Q: The target is 28S ribosomal protein S34, mitochondrial-like, from Enteropneusta.

Target sequence: MPRKITNIHHLVGNFSPFSRNEIFQKFFFTGNNLFNVCMKCPKFGIGRIATRQRWTLLYPNEPSYFQITRVKIDPSRKDLDGGKIWGVKTWRGYRIEEEKLITSAFKKEWILIRKSDEKEFCEFQSDPLRDFAVVPSHRPLPPLLKAMVLQQYDNRNIDTDEEPMLKLVVEKGPETRLLQPEDVERLKQTTS

Starting minibinder: MTARITYRQFEEMLDSGALPPSPDPDADPVMVELYDEGEDPDDEDERDPNRITVALSPPKRRN

Structure prediction before any mutation:
């Protein structure tokens, strides 16, 4: 099934007096960047779980977070609110086993998960292919483009009964393989 | 050159004929990186590991 993002509308509900943008601006940012959070923790919060408030709103049932692995605070900053923080990302229940620099650490929306809540918060696991992107290998051309291609065939004396098709190839992505039309139908039945 | 659009926009553009941009069989493929509607495409920490890049090629018949 193709990916869909509907969680923000679900979170704001039908009875909210505010637009979605107003709710994001006024009520959901904590005011703490990740450096603020880490500086308040023993050992700079290494081993702890932190998330962004925005992620809890977008995907409330599929937590995304970092497990903090390395912290370097910039001592030249007056408030010690900068530097570099690394962690291991879990995105909507799928853990990416790679330490990476947390590039959004300066955003003032970070939340430290209480130790007592970490087990429950991190319990959800997902299949990395849960939202497998369905890209058919070929699609029909729109009528105007089809006519232009067929005219080019005539100009080059190419005689074929094959309908000209748009070719689609996945160049970058997870270990996604090129799917045939029958595979696409099978995946839709499995994930619908 | 890689454009970044949502999956929804991609499907709409394919259906409308806005993609591909050229019927020329010798044109370079159009590269499109797809992301979910709610994501910020400029925020690397929001990058879904399942995000894909699709190359769209006009039909070719070797002369």
């Amino acid at each position: 099934m193709p990916r869909k993002i509907t969680n923000i509308h679900h979170l704001v509900g039908n009875f909210s007096p505010f637009s979605r943008n107003e709710i994001f601006q006024k009520f959901f940012f904590t005011g703490n960047n990740l450096f603020n959070v880490c500086m308040k923790c023993p050992k700079f919060g290494i081993g702890r779980i932190a998330t962004r408030q925005r992620w809890t709103l977008l995907y409330p049932n599929e937590p995304s977070y970092f497990q903090i692995t390395r912290v370097k605070i910039d001592p030249s900053r007056k408030d010690l609110d900068g530097g570099k923080i690394w962690g291991v990302k879990t995105w909507r229940g799928y853990r990416i086993e790679e330490e990476k620099l947390i590039t959004s650490a300066f955003k003032k929306e970070w939340i430290l998960i209480r130790k007592s809540d970490e087990k429950e918060f991190c319990e959800f696991q997902s299949d990395p292919l849960r939202d497998f992107a369905v890209v058919p290998s070929h699609r029909p051309l729109p009528p105007l483009l089809k006519a232009m291609v067929l005219q080019q065939y005539d100009n080059r004396n190419i005689d074929t009964d094959e309908e000209p098709m748009l070719k689609l190839v996945v160049e970058k992505g997870p270990e996604t393989r090129l799917l045939q039309p029958e595979d696409v139908e099978r995946l839709k039945q499995t994930t619908s | 050159m890689t454009a970044r659009i949502t999956y929804r926009q991609f499907e709409e553009m394919l259906d409308s004929g806005a993609l591909p941009p050229s019927p020329d069989p010798d044109a370079d493929p159009v590269m499109v990186e797809l992301y979910d509607e709610g994501e910020d495409p400029d925020d690397e920490d929001e990058r879904d590991p399942n995000r894909i890049t699709v190359a769209l090629s006009p039909p070719k018949r070797r002369n």

A: All structures and binding changes here are computational predictions, not measurements.

Q: Does the binder edit S57E weaken or strengthen its grip?

A: Neither; the predicted grip is essentially unchanged, so the parent sequence stays. Binder Ser57 makes a backbone hydrogen bond with target Lys167, whereas glutamate only grazes that residue and Met165. That bond appears dispensable here.

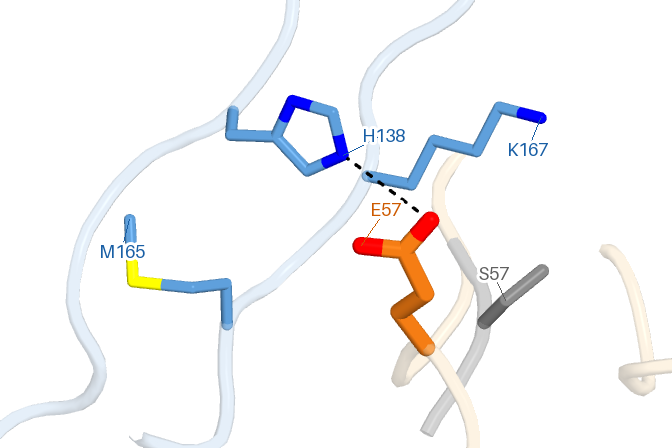
S57E near target Met165 and Lys167, with the old side chain gray, the new one orange and target residues blue. In every panel, a dashed line is a polar contact in that particular model; the text counts only contacts that most of the models share.

Q: What's the likely effect of D36S with P59I?

A: Likely no real change, and neither is kept. In the binder's loops, Ser36 settles against target Phe15, while Ile59 trades proline's packing on target Leu141, Val149 and Pro164 for contact with Met165 and a backbone hydrogen bond to Tyr153. Gains and losses may cancel.

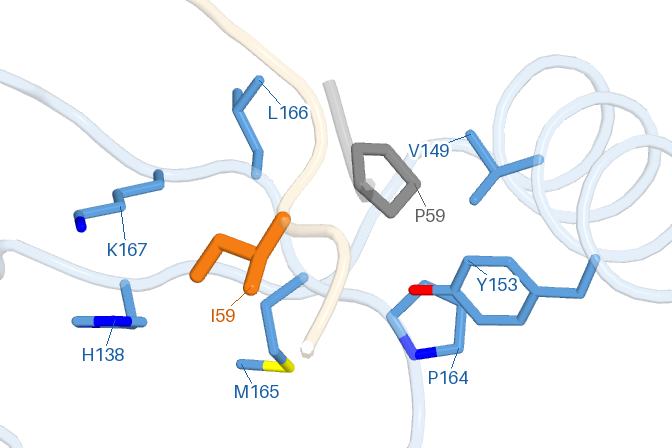
P59I among target Val149, Tyr153, Pro164 and Met165.

Q: Relative to the parent sequence, is I52P a tighter or looser binder?

A: Far looser, by prediction. Binder Ile52 rests on target Gly173, in a strand that pairs with the target's backbone. The variant has no reliable placement, plausibly because proline lacks an amide hydrogen and distorts strands.

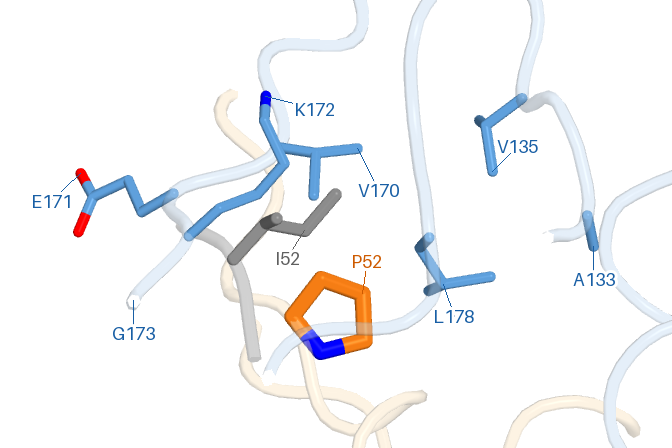
I52P near target Glu171, Lys172 and Gly173.

Q: Does D40P weaken or strengthen the grip?

A: It weakens the predicted grip. Binder Asp40 only brushes target Arg54, so lost contact hardly explains why the variant's position becomes uncertain. Proline may restrict the shape of this loop.

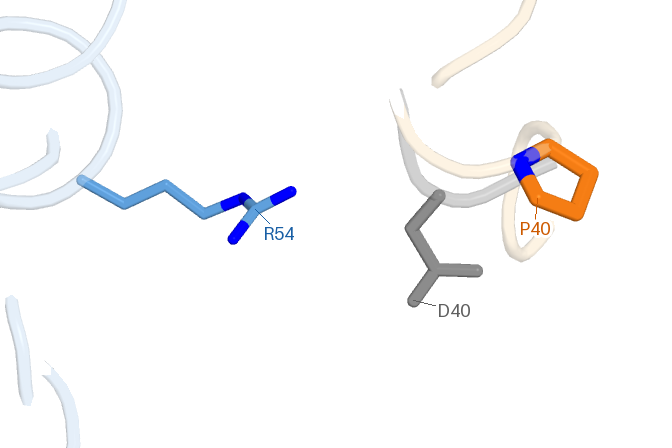
D40P overlaid on the parent pose, beside target Arg54.

Q: What's the likely effect of D15L with D45L?

A: Likely a large loss in binding, with no dependable pose. Binder Asp15, in the first helix, forms a salt bridge with target Arg139, and loop residue Asp45 hydrogen-bonds to target Thr103 and Ser104. Leucine side chains can do neither job, though the blame cannot be divided.

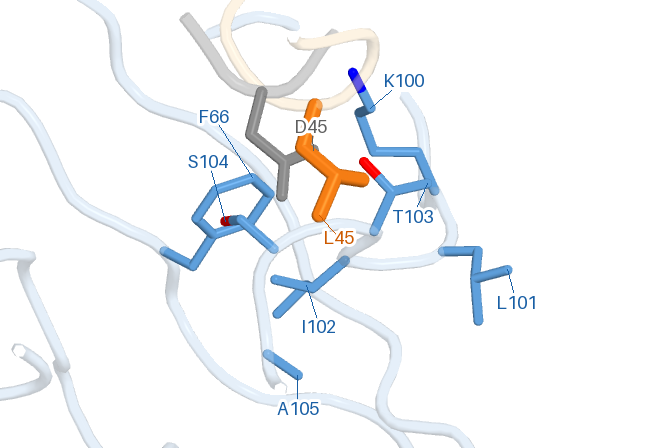
D45L overlaid on the parent pose, near target Phe66, Thr103 and Ser104.

Q: Is the variant with P23E and D24H tighter or looser?

A: Looser in the prediction, and its placement is unresolved. Binder Pro23 lies against target Met148, while Asp24 skims target Gln152. A charged glutamate may suit methionine poorly, but either loop edit could be responsible.

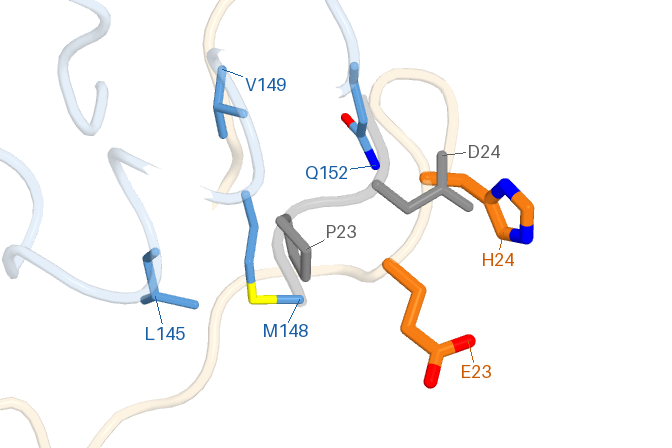
P23E and D24H overlaid on the parent pose, near target Met148 and Gln152.

Q: Do D24W and D45E weaken or strengthen the grip?

A: They are predicted to weaken it, leaving no trustworthy pose. Glutamate keeps binder Asp45's charge, but may be too long for its hydrogen bonds to target Thr103 and Ser104. The bulky tryptophan could also be at fault.

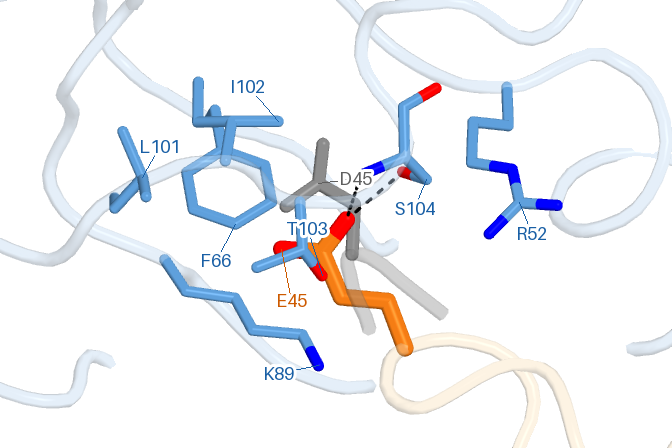
D45E near target Phe66, Thr103 and Ser104.

Q: What's the likely effect of D26G with N50S?

A: Likely a loss in binding, with an uncertain pose. Binder Asp26 has no persistent target contact, and Asn50 leans on target Pro174. Glycine may loosen its loop, or serine may cover less surface; the contacts don't settle it.

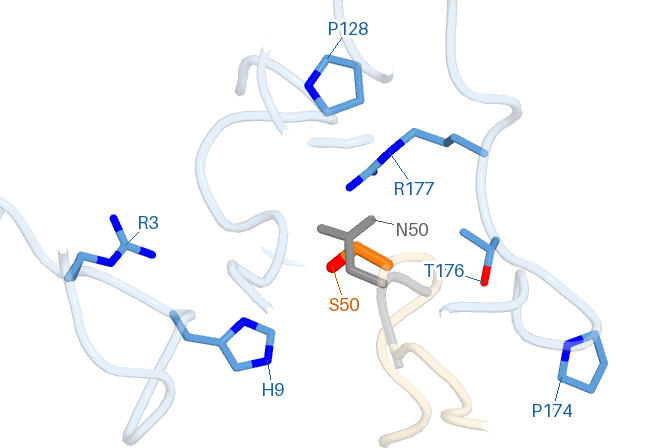
N50S near target Pro174, Thr176 and Arg177.

Q: Is D24S tighter or looser?

A: Neither; predicted affinity about matches the parent sequence, which stays. Binder residue 24 gives up its faint contact with target Gln152, suggesting that aspartate contributes little in this pose.

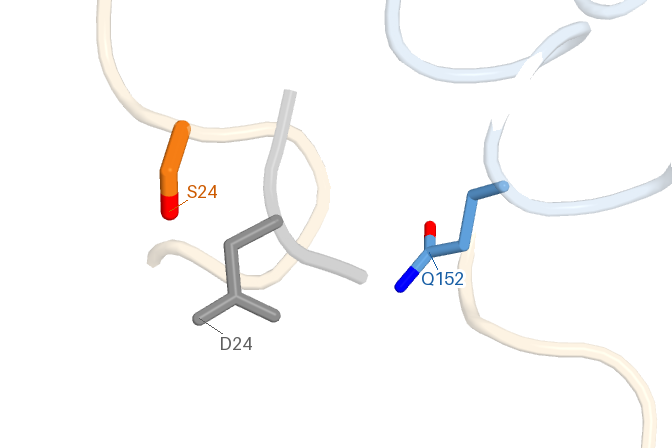
D24S beside target Gln152.

Q: Do P25Q and D45F weaken or strengthen the grip?

A: They weaken it greatly in the prediction, and no pose is convincing. Binder Pro25 only grazes target Gln152 and Arg156, whereas phenylalanine removes Asp45's side-chain hydrogen bonds and adds bulk. Position 45 is the likelier cause, though it isn't isolated.

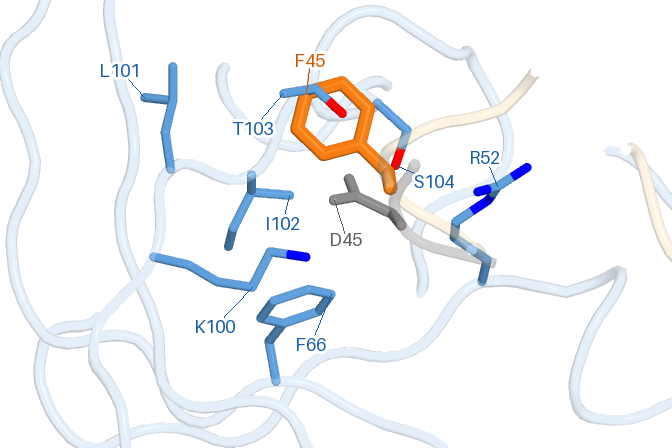
D45F overlaid on the parent pose, near target Phe66, Thr103 and Ser104.

Q: What's the likely effect of E39R?

A: Likely a large gain in binding, and this becomes the parent sequence. Binder Glu39 hardly reaches target Tyr59 and Trp91, but arginine packs against Trp91. Its flat, positive end plausibly suits the aromatic ring, and it may ease repulsion within this acidic binder loop. The pose also shifts, bringing binder Glu11, Pro23 and Pro25 against target Ile8, Val149 and Gln152 respectively, so the benefit may be spread out.

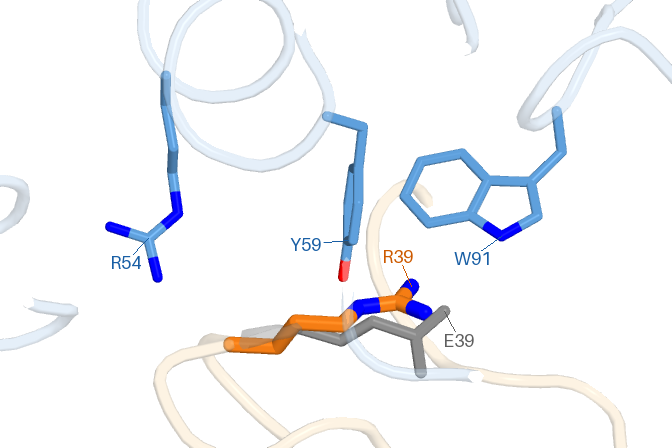
E39R with target Arg54, Tyr59 and Trp91.

Q: Is the variant with S16T and E46A tighter or looser?

A: Looser than the new parent sequence, by prediction. Binder Glu46 forms salt bridges with target Arg52 and Arg54 and a hydrogen bond to Trp55; alanine keeps none, and the binder shifts. That probably matters more than helix residue 16 losing its light touch on target Pro142, though the edits come together.

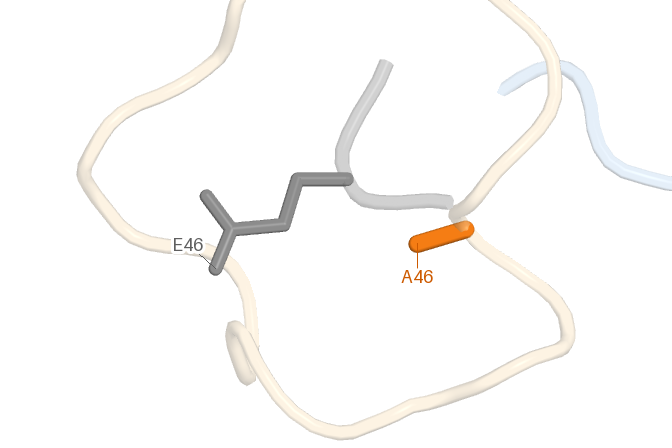
E46A, with the old binder overlaid on the new pose and no target residue near enough to draw.

Q: Does P20Y weaken or strengthen the grip?

A: It sharply weakens the predicted grip. Binder Pro20 sits against target Leu166, and with tyrosine the binder finds no reliable position. The larger ring may crowd this hydrophobic spot, or the loop may need proline's rigidity.

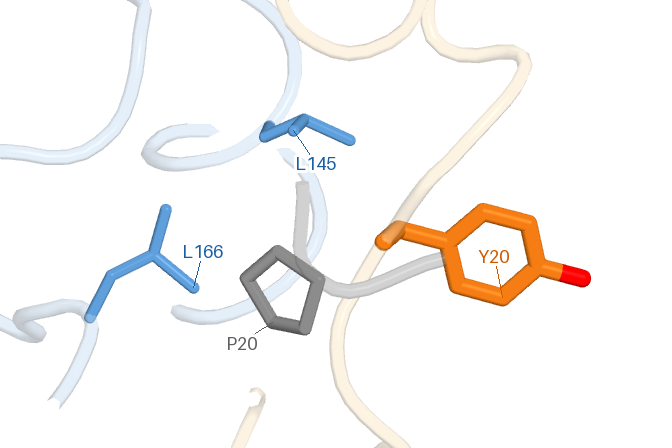
P20Y near target Leu145 and Leu166.

Q: What's the likely effect of D45T with R51H?

A: Likely a loss in binding, with a shifted pose. Binder Thr45 only brushes target Lys100 and Thr103, losing aspartate's hydrogen bonds. In the binder's strand, His51 keeps the backbone pairing with target Glu171 but loses arginine's salt bridge to it. Either loss could matter.

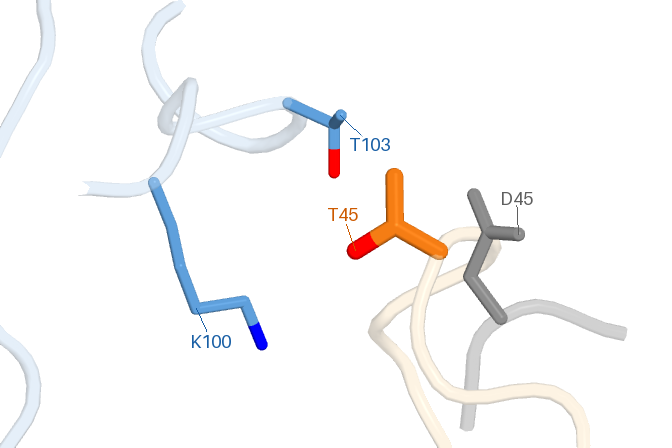
D45T near target Lys100 and Thr103, with the old binder overlaid on the new pose.

Q: Is the variant with D40Y and R51I tighter or looser?

A: Far looser, as modelled, with no credible pose. Isoleucine cannot reproduce binder Arg51's salt bridge to target Glu171, and tyrosine puts bulk where Asp40 skims target Arg54. Both positions appear in earlier losses, so neither can be singled out.

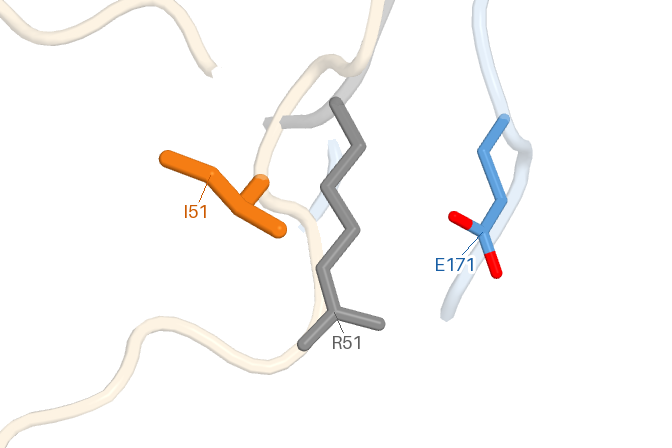
R51I overlaid on the parent pose, beside target Glu171.

Q: Do E11V and D36K weaken or strengthen the grip?

A: Neither; the predicted grip is much the same, and they are not kept. Binder residue 11 leaves target Ile8, and residue 36 swaps a hydrogen bond to target Tyr59 for one to the backbone of Glu175. In the shifted pose, binder Asp40 gains a salt bridge to target Lys89 while Asp43 loses one to target Arg52, apparently part of an even trade.

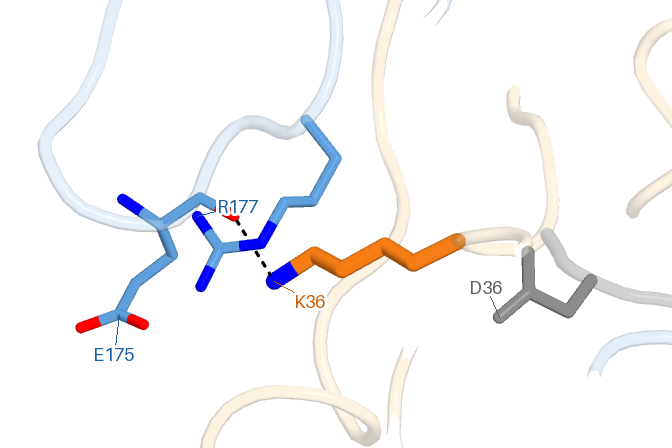
D36K near target Glu175 and Arg177, with the old binder overlaid on the new pose.

Q: What's the likely effect of A55S with L56I?

A: Likely a gain in binding, and both carry forward. Binder Ser55 keeps the backbone pairing with target Lys167, while Ile56 stays against target Val149 but leaves Leu141. These contacts don't explain the gain. Branched isoleucine may favor the strand shape, but neither edit is tried alone.

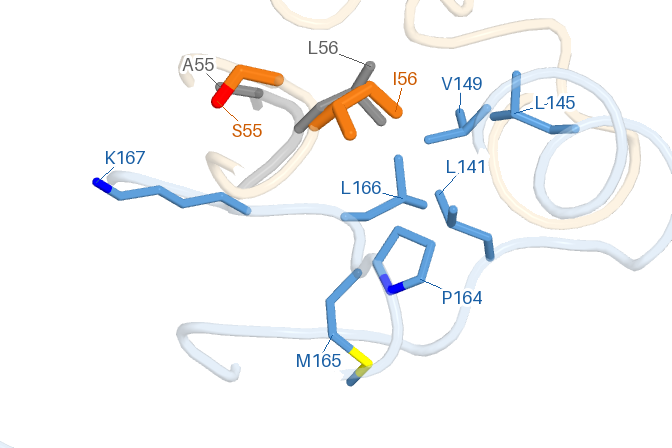
A55S and L56I near target Leu141, Val149 and Lys167.

Q: Which design is best overall?

A: The one carrying E39R, A55S and L56I, predicted to bind far better than the start, with a confidently modelled interface.

Its sequence: MTARITYRQFEEMLDSGALPPSPDPDADPVMVELYDEGRDPDDEDERDPNRITVSISPPKRRN

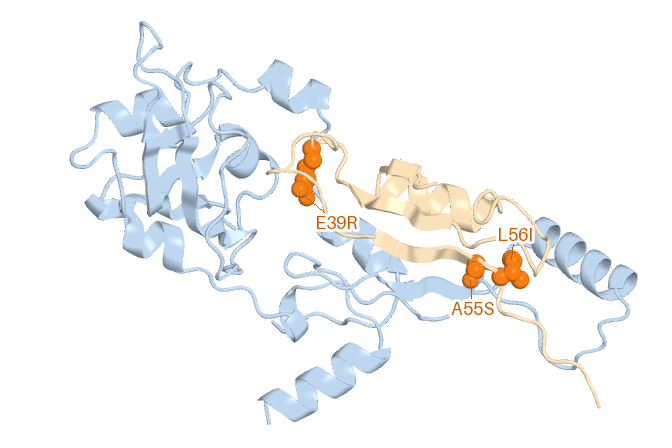
The final complex, with the target pale blue, the binder pale orange and the changed side chains as orange spheres.

Q: What does this target want from a binder?

A: The predictions favor a binder strand, residues 51 to 56, paired with the target's backbone from Lys167 to Glu171. It offers Arg51 to target Glu171, and hydrophobic Ile52, Val54 and Ile56 to target Val135, Leu168 and Val149 respectively.

They also favor a loop with Arg39 against target Tyr59 and Trp91, the clearest single gain. Nearby, binder Asp43 and Glu46 meet target Arg52 and Arg54, and the short, acidic Asp45 bonds to target Thr103 and Ser104. Elsewhere, compact binder Pro20 and Pro23 cover target Leu166 and Met148, and binder Asp15 pairs with target Arg139.

Avoid proline at binder positions 40 and 52, and tyrosine at 20. Be wary of replacing Asp45, Glu46 or Arg51: every such variant is predicted to bind more weakly, although each also carries a second edit.